# Minibinder design against a bacterial DUF4440 domain-containing protein

Target sequence: MSATSCLVAFLACAHPAIKADNVEIQILDLEHQRQQAQLSGDWQTIAQLNAPDFTEIAGTGLIRTGAQNAEAMRSGVLKFDKVDYSDQEVRLYGNVAIVTGIGHRSGSFGGSAFEQRFRYTRIYARQEGGWRVVFAQTTRIEAPTP

Starting binder sequence: MKKAKVELETENGNKVILVLVKEEENGKEELKADQQFEPNPDSPPEFTEKDHEKLVELIEDALRELGIIK

The two are predicted to dock like this:
């Protein structure tokens, strides 16, 4: 079954002049890089996208460090089969950006399969060397059907 | 260096503390974040969608307090 990607191919519409030197586009590109890195198991790119001391509140409420996530990917404990981010909204405030969106991910952790849909928030901050994620939180928005 | 604190009690009774720190690094302002999660042992740790919406609102309030949002 093939689904036509309903990706609006390009917003070639007449925007106001791109604000903040294309920062919104840069942030969405970083979101895309994260998606691709997760799908390919590229833990090094994930580590580079996060601030050094980054932590997140997982949908389960557990605090996980960026290092824990990268190690899980490096070791093969965490594998992704599906990673889709959609409905993204970027709120730009100078050197800070708040991204919200919807995520769909599936894969395995330690051999146990998972699939989840969630709403997420990521805060990017401009640091030495570029934009990095300093905070993230995910909120599950669908329970699995029994 | 300026700090703003986000405190959220989730609908399930868990507490999230997020401290946003605005500091100067090499002549540039940078934002850092430090967070803690305090679970309520008698409740699920999950956020609801209302919790998520409130968290974003509180983050924006904190950014306003720091002068990042005008």
């Amino acid at each position: 079954m093939s689904a036509t990607s309903c990706l609006v191919a390009f917003l070639a519409c007449a925007h106001p002049a791109i604000k903040a030197d294309n920062v919104e586009i840069q942030i969405l590109d970083l979101e895309h890089q994260r998606q691709q890195a997760q799908l390919s198991g590229d833990w090094q790119t994930i580590a580079q996208l996060n601030a050094p001391d980054f932590t997140e509140i997982a949908g389960t409420g557990l605090i996980r460090t960026g290092a824990q996530n990268a190690e899980a990917m490096r070791s093969g404990v965490l594998k992704f089969d599906k990673v889709d981010y959609s409905d993204q909204e970027v709120r730009l405030y100078g050197n800070v950006a708040i991204v919200t969106g919807i995520g769909h991910r599936s894969g395995s952790f330690g051999g146990s399969a998972f699939e989840q849909r969630f709403r997420y928030t990521r805060i990017y901050a401009r640091q030495e060397g570029g934009w990095r994620v300093v905070f993230a939180q995910t909120t599950r928005i669908e329970a699995p059907t029994p | 260096m300026k700090k703003a604190k986000v405190e959220l009690e989730t609908e399930n009774g868990n507490k999230v503390i997020l401290v946003l720190v605005k500091e100067e690094e090499n002549g540039k302002e940078e934002l850092k974040a430090d967070q803690q999660f305090e679970p309520n042992p008698d409740s699920p740790p999950e956020f609801t969608e209302k919790d998520h919406e409130k968290l974003v609102e509180l983050i924006e309030d904190a950014l306003r307090e720091l002068g990042i949002i005008k």

All structures and binding effects here are computed estimates, which only experiments could confirm.

## 1. p.Glu60Phe

The p.Glu60Phe variant is a drop, predicted to bind worse than its parent, the starting design. Glu60, in the binder's helix, makes a salt bridge with target Arg91 and a hydrogen bond to Tyr93. Phenylalanine packs against both and reaches Ile98, but the added packing apparently cannot replace those polar bonds.

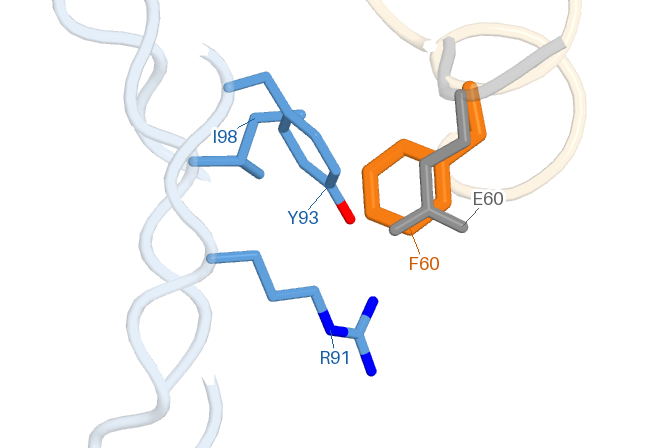
p.Glu60Phe beside target Arg91, Tyr93 and Ile98, with the old side chain gray, the new one orange and target residues blue. These views use one predicted model apiece and draw its polar contacts as dashes; the description keeps to bonds found in a majority of the models.

## 2. p.Phe37Met and p.His52Leu

The binder carrying p.Phe37Met and p.His52Leu is predicted to fall far short of the parent. In the parent, loop residue Phe37 rests on target Gly61 and Ile63, while His52 in the helix lies against Thr100 and Arg119 and hydrogen-bonds to Thr121. Leucine cannot make that bond, but the variant has no reliable docked position, and neither mutation can be singled out.

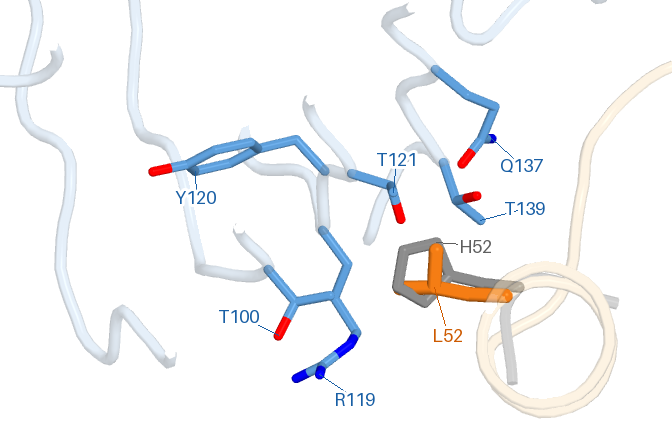
p.His52Leu with target Thr100, Arg119 and Thr121.

## 3. p.Pro39Asn and p.Ile69Glu

Compared with the parent, the binder carrying p.Pro39Asn and p.Ile69Glu shows a predicted gain in affinity. Loop position 39 makes no consistent target contact as either residue. Near the binder's C-terminus, Ile69 packs on target Tyr93, whereas glutamate only grazes Tyr93 and Gly94.

Elsewhere, binder His52 gains packing on target Tyr120 and Thr121 and a hydrogen bond to Gln137, while binder Gln35 leaves Ile57. A small resettling of the interface may explain the gain. This variant becomes the parent.

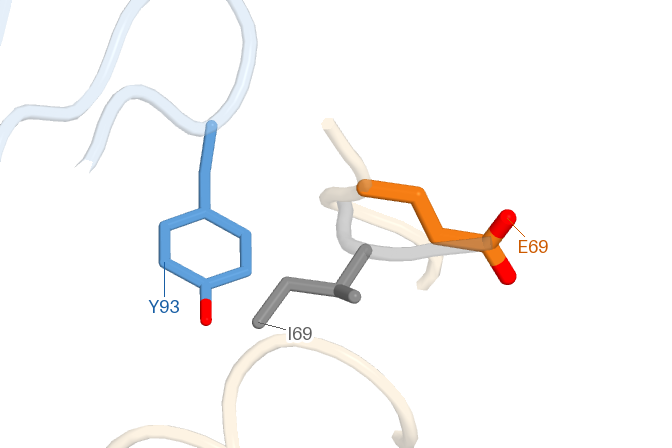
p.Ile69Glu beside target Tyr93.

## 4. p.Leu31Ile and p.Gln36Phe

Introducing p.Leu31Ile and p.Gln36Phe lowers predicted affinity. Position 31, on the binder's third strand, contacts target Val96 either way, and loop position 36 still only brushes Ile63. The losses appear elsewhere: binder His52 gives up its Thr121 packing and Gln137 hydrogen bond, and binder Ile68 leaves Val96. One or both mutations may disturb how the binder sits.

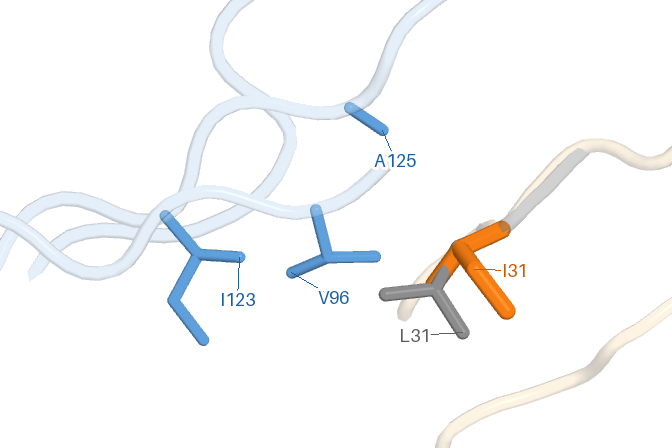
p.Leu31Ile with target Val96, Ile123 and Ala125.

## 5. p.Phe47Tyr and p.Glu69Leu

The variant with p.Phe47Tyr and p.Glu69Leu is a drop, predicted to bind far worse and lacking a dependable binding arrangement. The parent's loop residue Phe47 nestles against target Ile57, Gln137 and Thr139, where an added hydroxyl might fit poorly. Leucine also removes the charge at binder position 69, so the cause is unresolved.

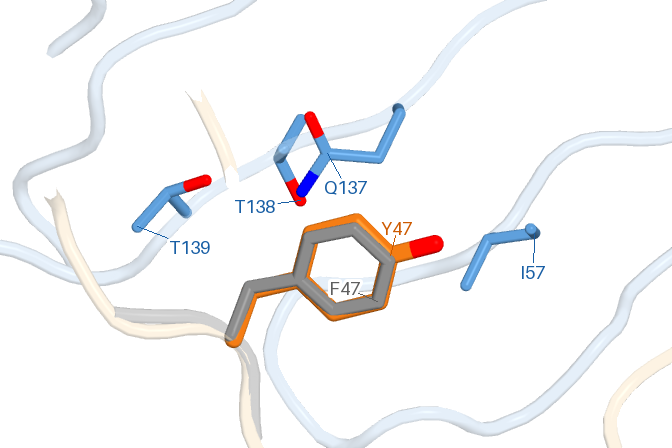
p.Phe47Tyr with target Ile57, Gln137 and Thr139.

## 6. p.Glu60Ile and p.Leu63Ala

The binder carrying p.Glu60Ile and p.Leu63Ala is predicted to underperform the parent. Ile60 touches target Arg91 but forfeits the salt bridge and the Tyr93 hydrogen bond. One helical turn along, Leu63 covers target Tyr93, Val96 and Ile98, while alanine reaches only Tyr93.

Other contacts shift, with binder Val56 gaining target Thr100 and binder Val16 losing Ile57. The result fits variant 1, although the smaller side chain at 63 may also contribute.

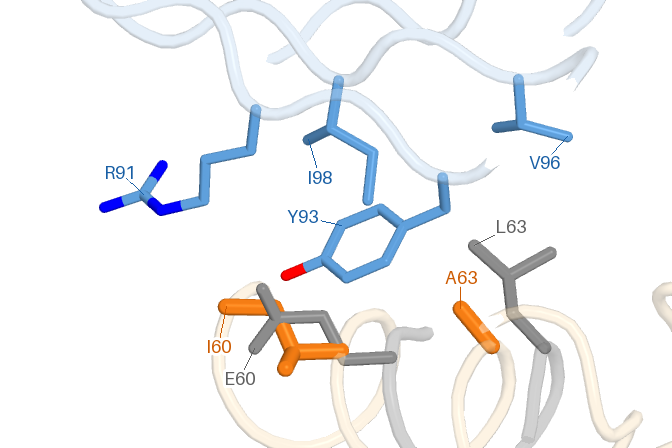
p.Glu60Ile and p.Leu63Ala with target Arg91, Tyr93, Val96 and Ile98.

## 7. p.Ile59Met

Relative to the parent, p.Ile59Met brings a predicted loss of affinity. Both side chains extend from the binder's helix onto target Ile123 and Phe135, so the contacts do not explain the difference. Branched isoleucine may suit this hydrophobic patch better than flexible methionine.

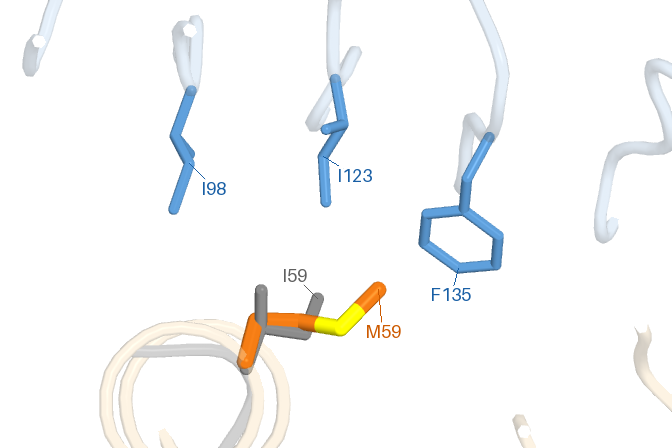
p.Ile59Met with target Ile98, Ile123 and Phe135.

## 8. p.Leu18Lys and p.Gln36Tyr

Introducing p.Leu18Lys and p.Gln36Tyr sharply lowers predicted affinity and leaves the binder's placement uncertain. In the parent, Leu18 on the second strand packs against target Phe135, and Gln36 scarcely meets Ile63. Burying a lysine charge there is plausibly costly, but an aromatic residue at 36 also accompanies the loss in variant 4.

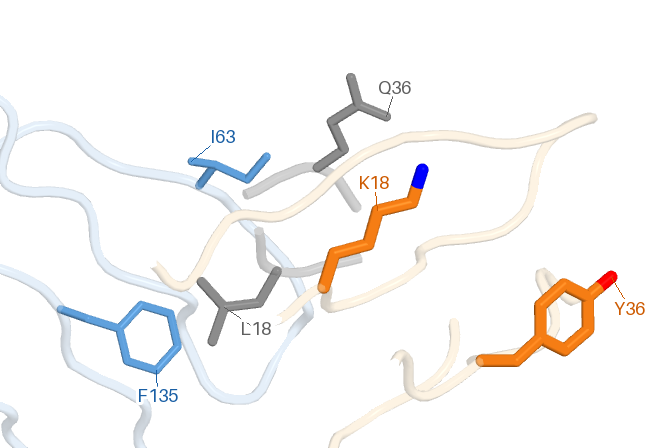
p.Leu18Lys and p.Gln36Tyr with target Ile63 and Phe135.

## 9. p.Lys70Met

The p.Lys70Met variant is a drop, with weaker predicted binding. The binder's last residue lies against target Tyr93 in both forms. Methionine keeps a long side chain but removes the positive charge, which may matter, although the contacts show no cause.

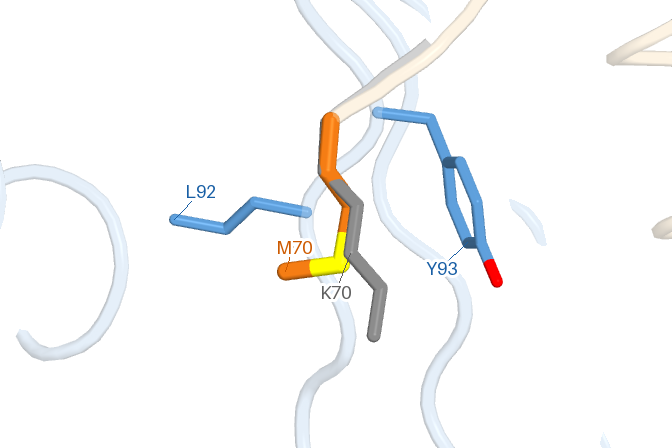
p.Lys70Met beside target Leu92 and Tyr93.

## 10. p.Glu29Gln and p.Glu69Met

The binder carrying p.Glu29Gln and p.Glu69Met is predicted to trail the parent by a wide margin. On the third strand, Glu29 skims target Arg126, and glutamine skims Asn95 as well. Met69 restores packing on target Tyr93, and binder Gln35 regains Ile57.

These added contacts do not account for a loss. Both mutations remove a negative charge, and variants 3 and 5 also favor designs with Glu69, but it never changes alone.

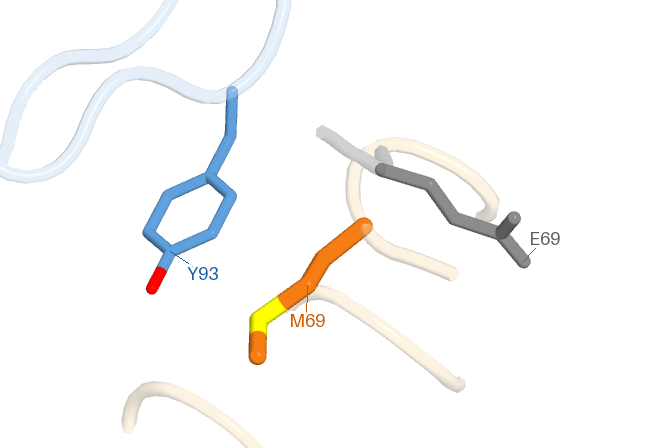
p.Glu69Met beside target Tyr93.

## 11. p.Pro45Ile

Compared with the parent, the binder carrying p.Pro45Ile shows a large predicted gain in affinity. Loop residue Pro45 rests on target Thr60. Isoleucine instead packs against Ile57, Gly61 and Ile63 and forms a backbone-to-backbone hydrogen bond with Gly61. Proline lacks a backbone NH and restricts the chain, so replacing it probably helps the loop pair with this target strand.

Binder Asn39 now lies against target Leu62 and Ile63 and hydrogen-bonds to the Ile63 backbone. The gain comes despite binder Gln35 losing target Thr55 and binder His52 losing its packing on Thr121. This variant becomes the parent.

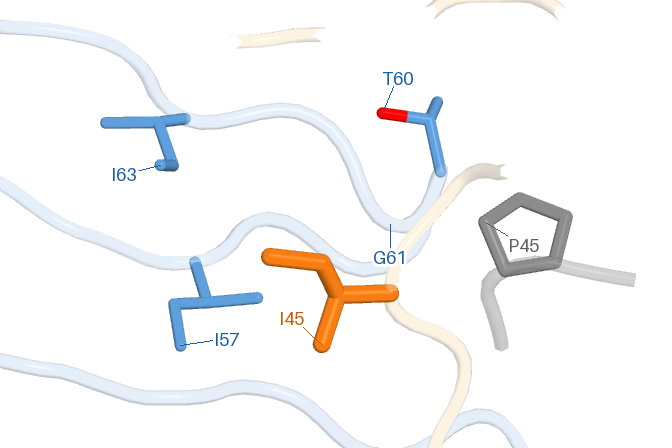
p.Pro45Ile with target Ile57, Thr60, Gly61 and Ile63.

## 12. p.Glu30Val and p.Glu49Leu

Introducing p.Glu30Val and p.Glu49Leu leaves predicted affinity about the same. Val30, on the third strand, still touches target Gln127 but loses the hydrogen bond to the Glu128 backbone. In the helix, Leu49 packs on target Arg119 in place of a salt bridge to it and contact with Ile141. These polar bonds may add little, or the effects may cancel. The parent stays.

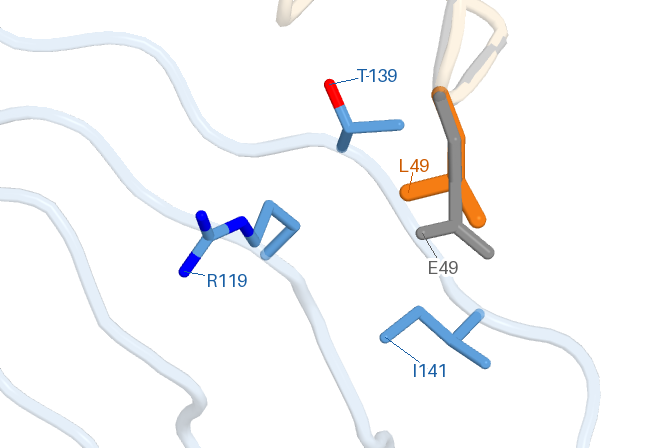
p.Glu49Leu with target Arg119, Thr139 and Ile141.

## 13. p.Lys54Arg

The p.Lys54Arg variant offers no predicted gain or loss, and is not kept. Neither side chain at this position in the binder's helix holds a contact with the target, and the charge is preserved, so little change is reasonable.

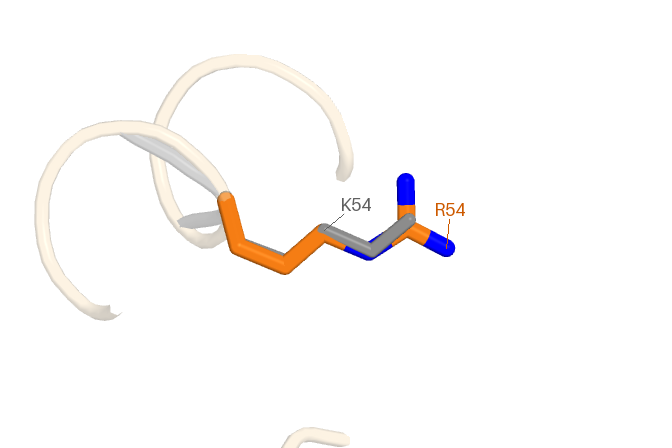
p.Lys54Arg, with no target residue close enough to draw.

## 14. p.Gln35Leu and p.Phe37Thr

The binder carrying p.Gln35Leu and p.Phe37Thr is predicted to outperform the parent. By now Gln35, on the third strand, packs only on target Ile63. Leucine spreads across Thr55, Ile57, Ile63 and Phe135, a largely hydrophobic surface that should suit it better than an amide.

Binder Thr37 retains the Ile63 contact with a much smaller side chain. Leu35 is the likelier contributor, though it is not tested alone. Both mutations pass into the new parent.

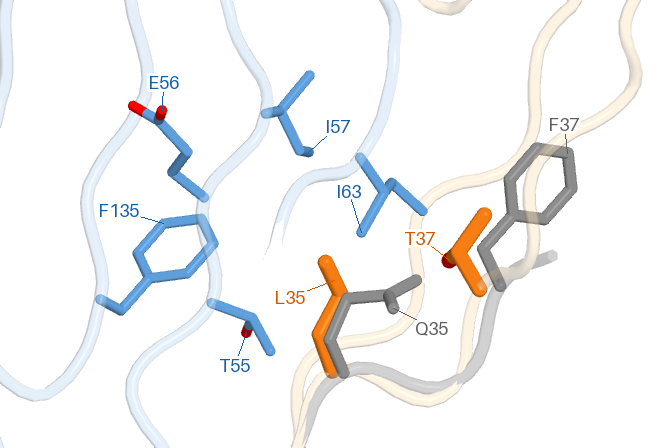
p.Gln35Leu and p.Phe37Thr with target Thr55, Ile57, Ile63 and Phe135.

## 15. p.Glu46Ala and p.Thr48Ser

Against the parent, the binder carrying p.Glu46Ala and p.Thr48Ser shows essentially no change in predicted affinity. These loop residues flank binder Phe47. Position 46 goes from grazing target Thr60 and Gly61 to grazing only Gly61, and position 48 stays at the fringe of Thr139. Such marginal side chains seem able to shrink freely. The parent stays.

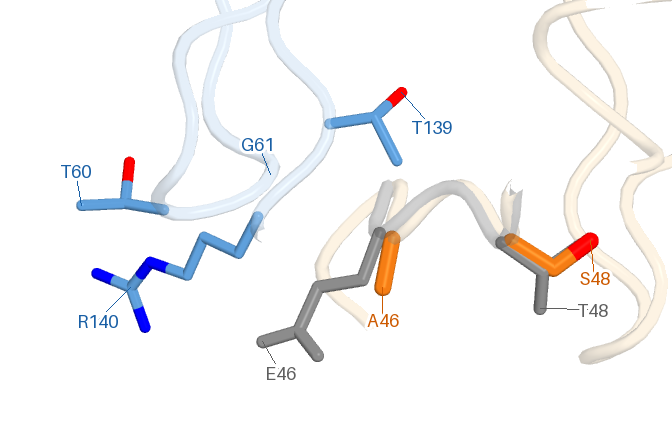
p.Glu46Ala and p.Thr48Ser with target Thr60, Gly61 and Thr139.

## 16. p.Asn39Ser and p.Lys70Arg

Introducing p.Asn39Ser and p.Lys70Arg roughly maintains predicted affinity. Binder Ser39 loses target Leu62 but keeps the packing on Ile63 and the hydrogen bond to its backbone. Binder Arg70 stays on target Tyr93 and, unlike methionine in variant 9, preserves the positive charge. Neither mutation is carried forward.

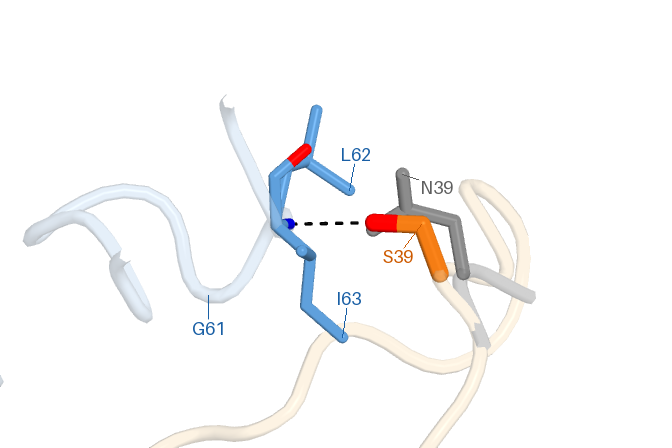
p.Asn39Ser with target Gly61, Leu62 and Ile63.

## The final design and what the target favors

The best design is variant 14, which carries p.Gln35Leu, p.Phe37Thr, p.Pro39Asn, p.Pro45Ile and p.Ile69Glu. It is predicted to bind far better than the starting design, through a confidently modelled interface.

Final binder sequence: MKKAKVELETENGNKVILVLVKEEENGKEELKADLQTENNPDSPIEFTEKDHEKLVELIEDALRELGIEK

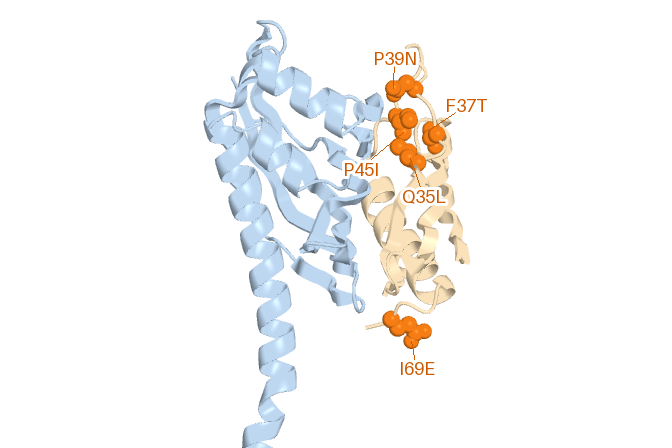
The final complex, with the target pale blue, the binder pale orange and side chains that differ from the start as orange spheres.

The predictions favor hydrophobic cover over target Ile57, Ile63 and Phe135, supplied by binder Val16, Leu18, Leu35, Ile45 and Phe47. The clearest gain comes from isoleucine at binder position 45, which combines packing with a backbone bond to target Gly61. Nearby, a small polar residue at binder position 39 can bond to the target's Ile63 backbone, and position 37 need not be aromatic.

Along the binder's helix, the predictions favor Ile59 against target Ile98 and Ile123, Leu63 against Tyr93, Val96 and Ile98, and Glu60 bonded to Arg91 and Tyr93. Binder His52, bonded to target Thr121, also looks worth keeping, though the evidence for it and for Leu63 comes from paired mutations. At the binder's tail, the favored designs have glutamate at 69 and a positive residue at 70, while positions 30, 46, 48, 49 and 54 appear tolerant.

The predictions argue against proline at binder position 45, methionine at 59 or 70, and hydrophobic replacements for Glu60. More tentatively, they disfavor lysine at 18, aromatic residues at 36, tyrosine at 47 and hydrophobic residues at 69. Extra packing around target Tyr93 is no substitute, in these models, for the binder's charged side chains there.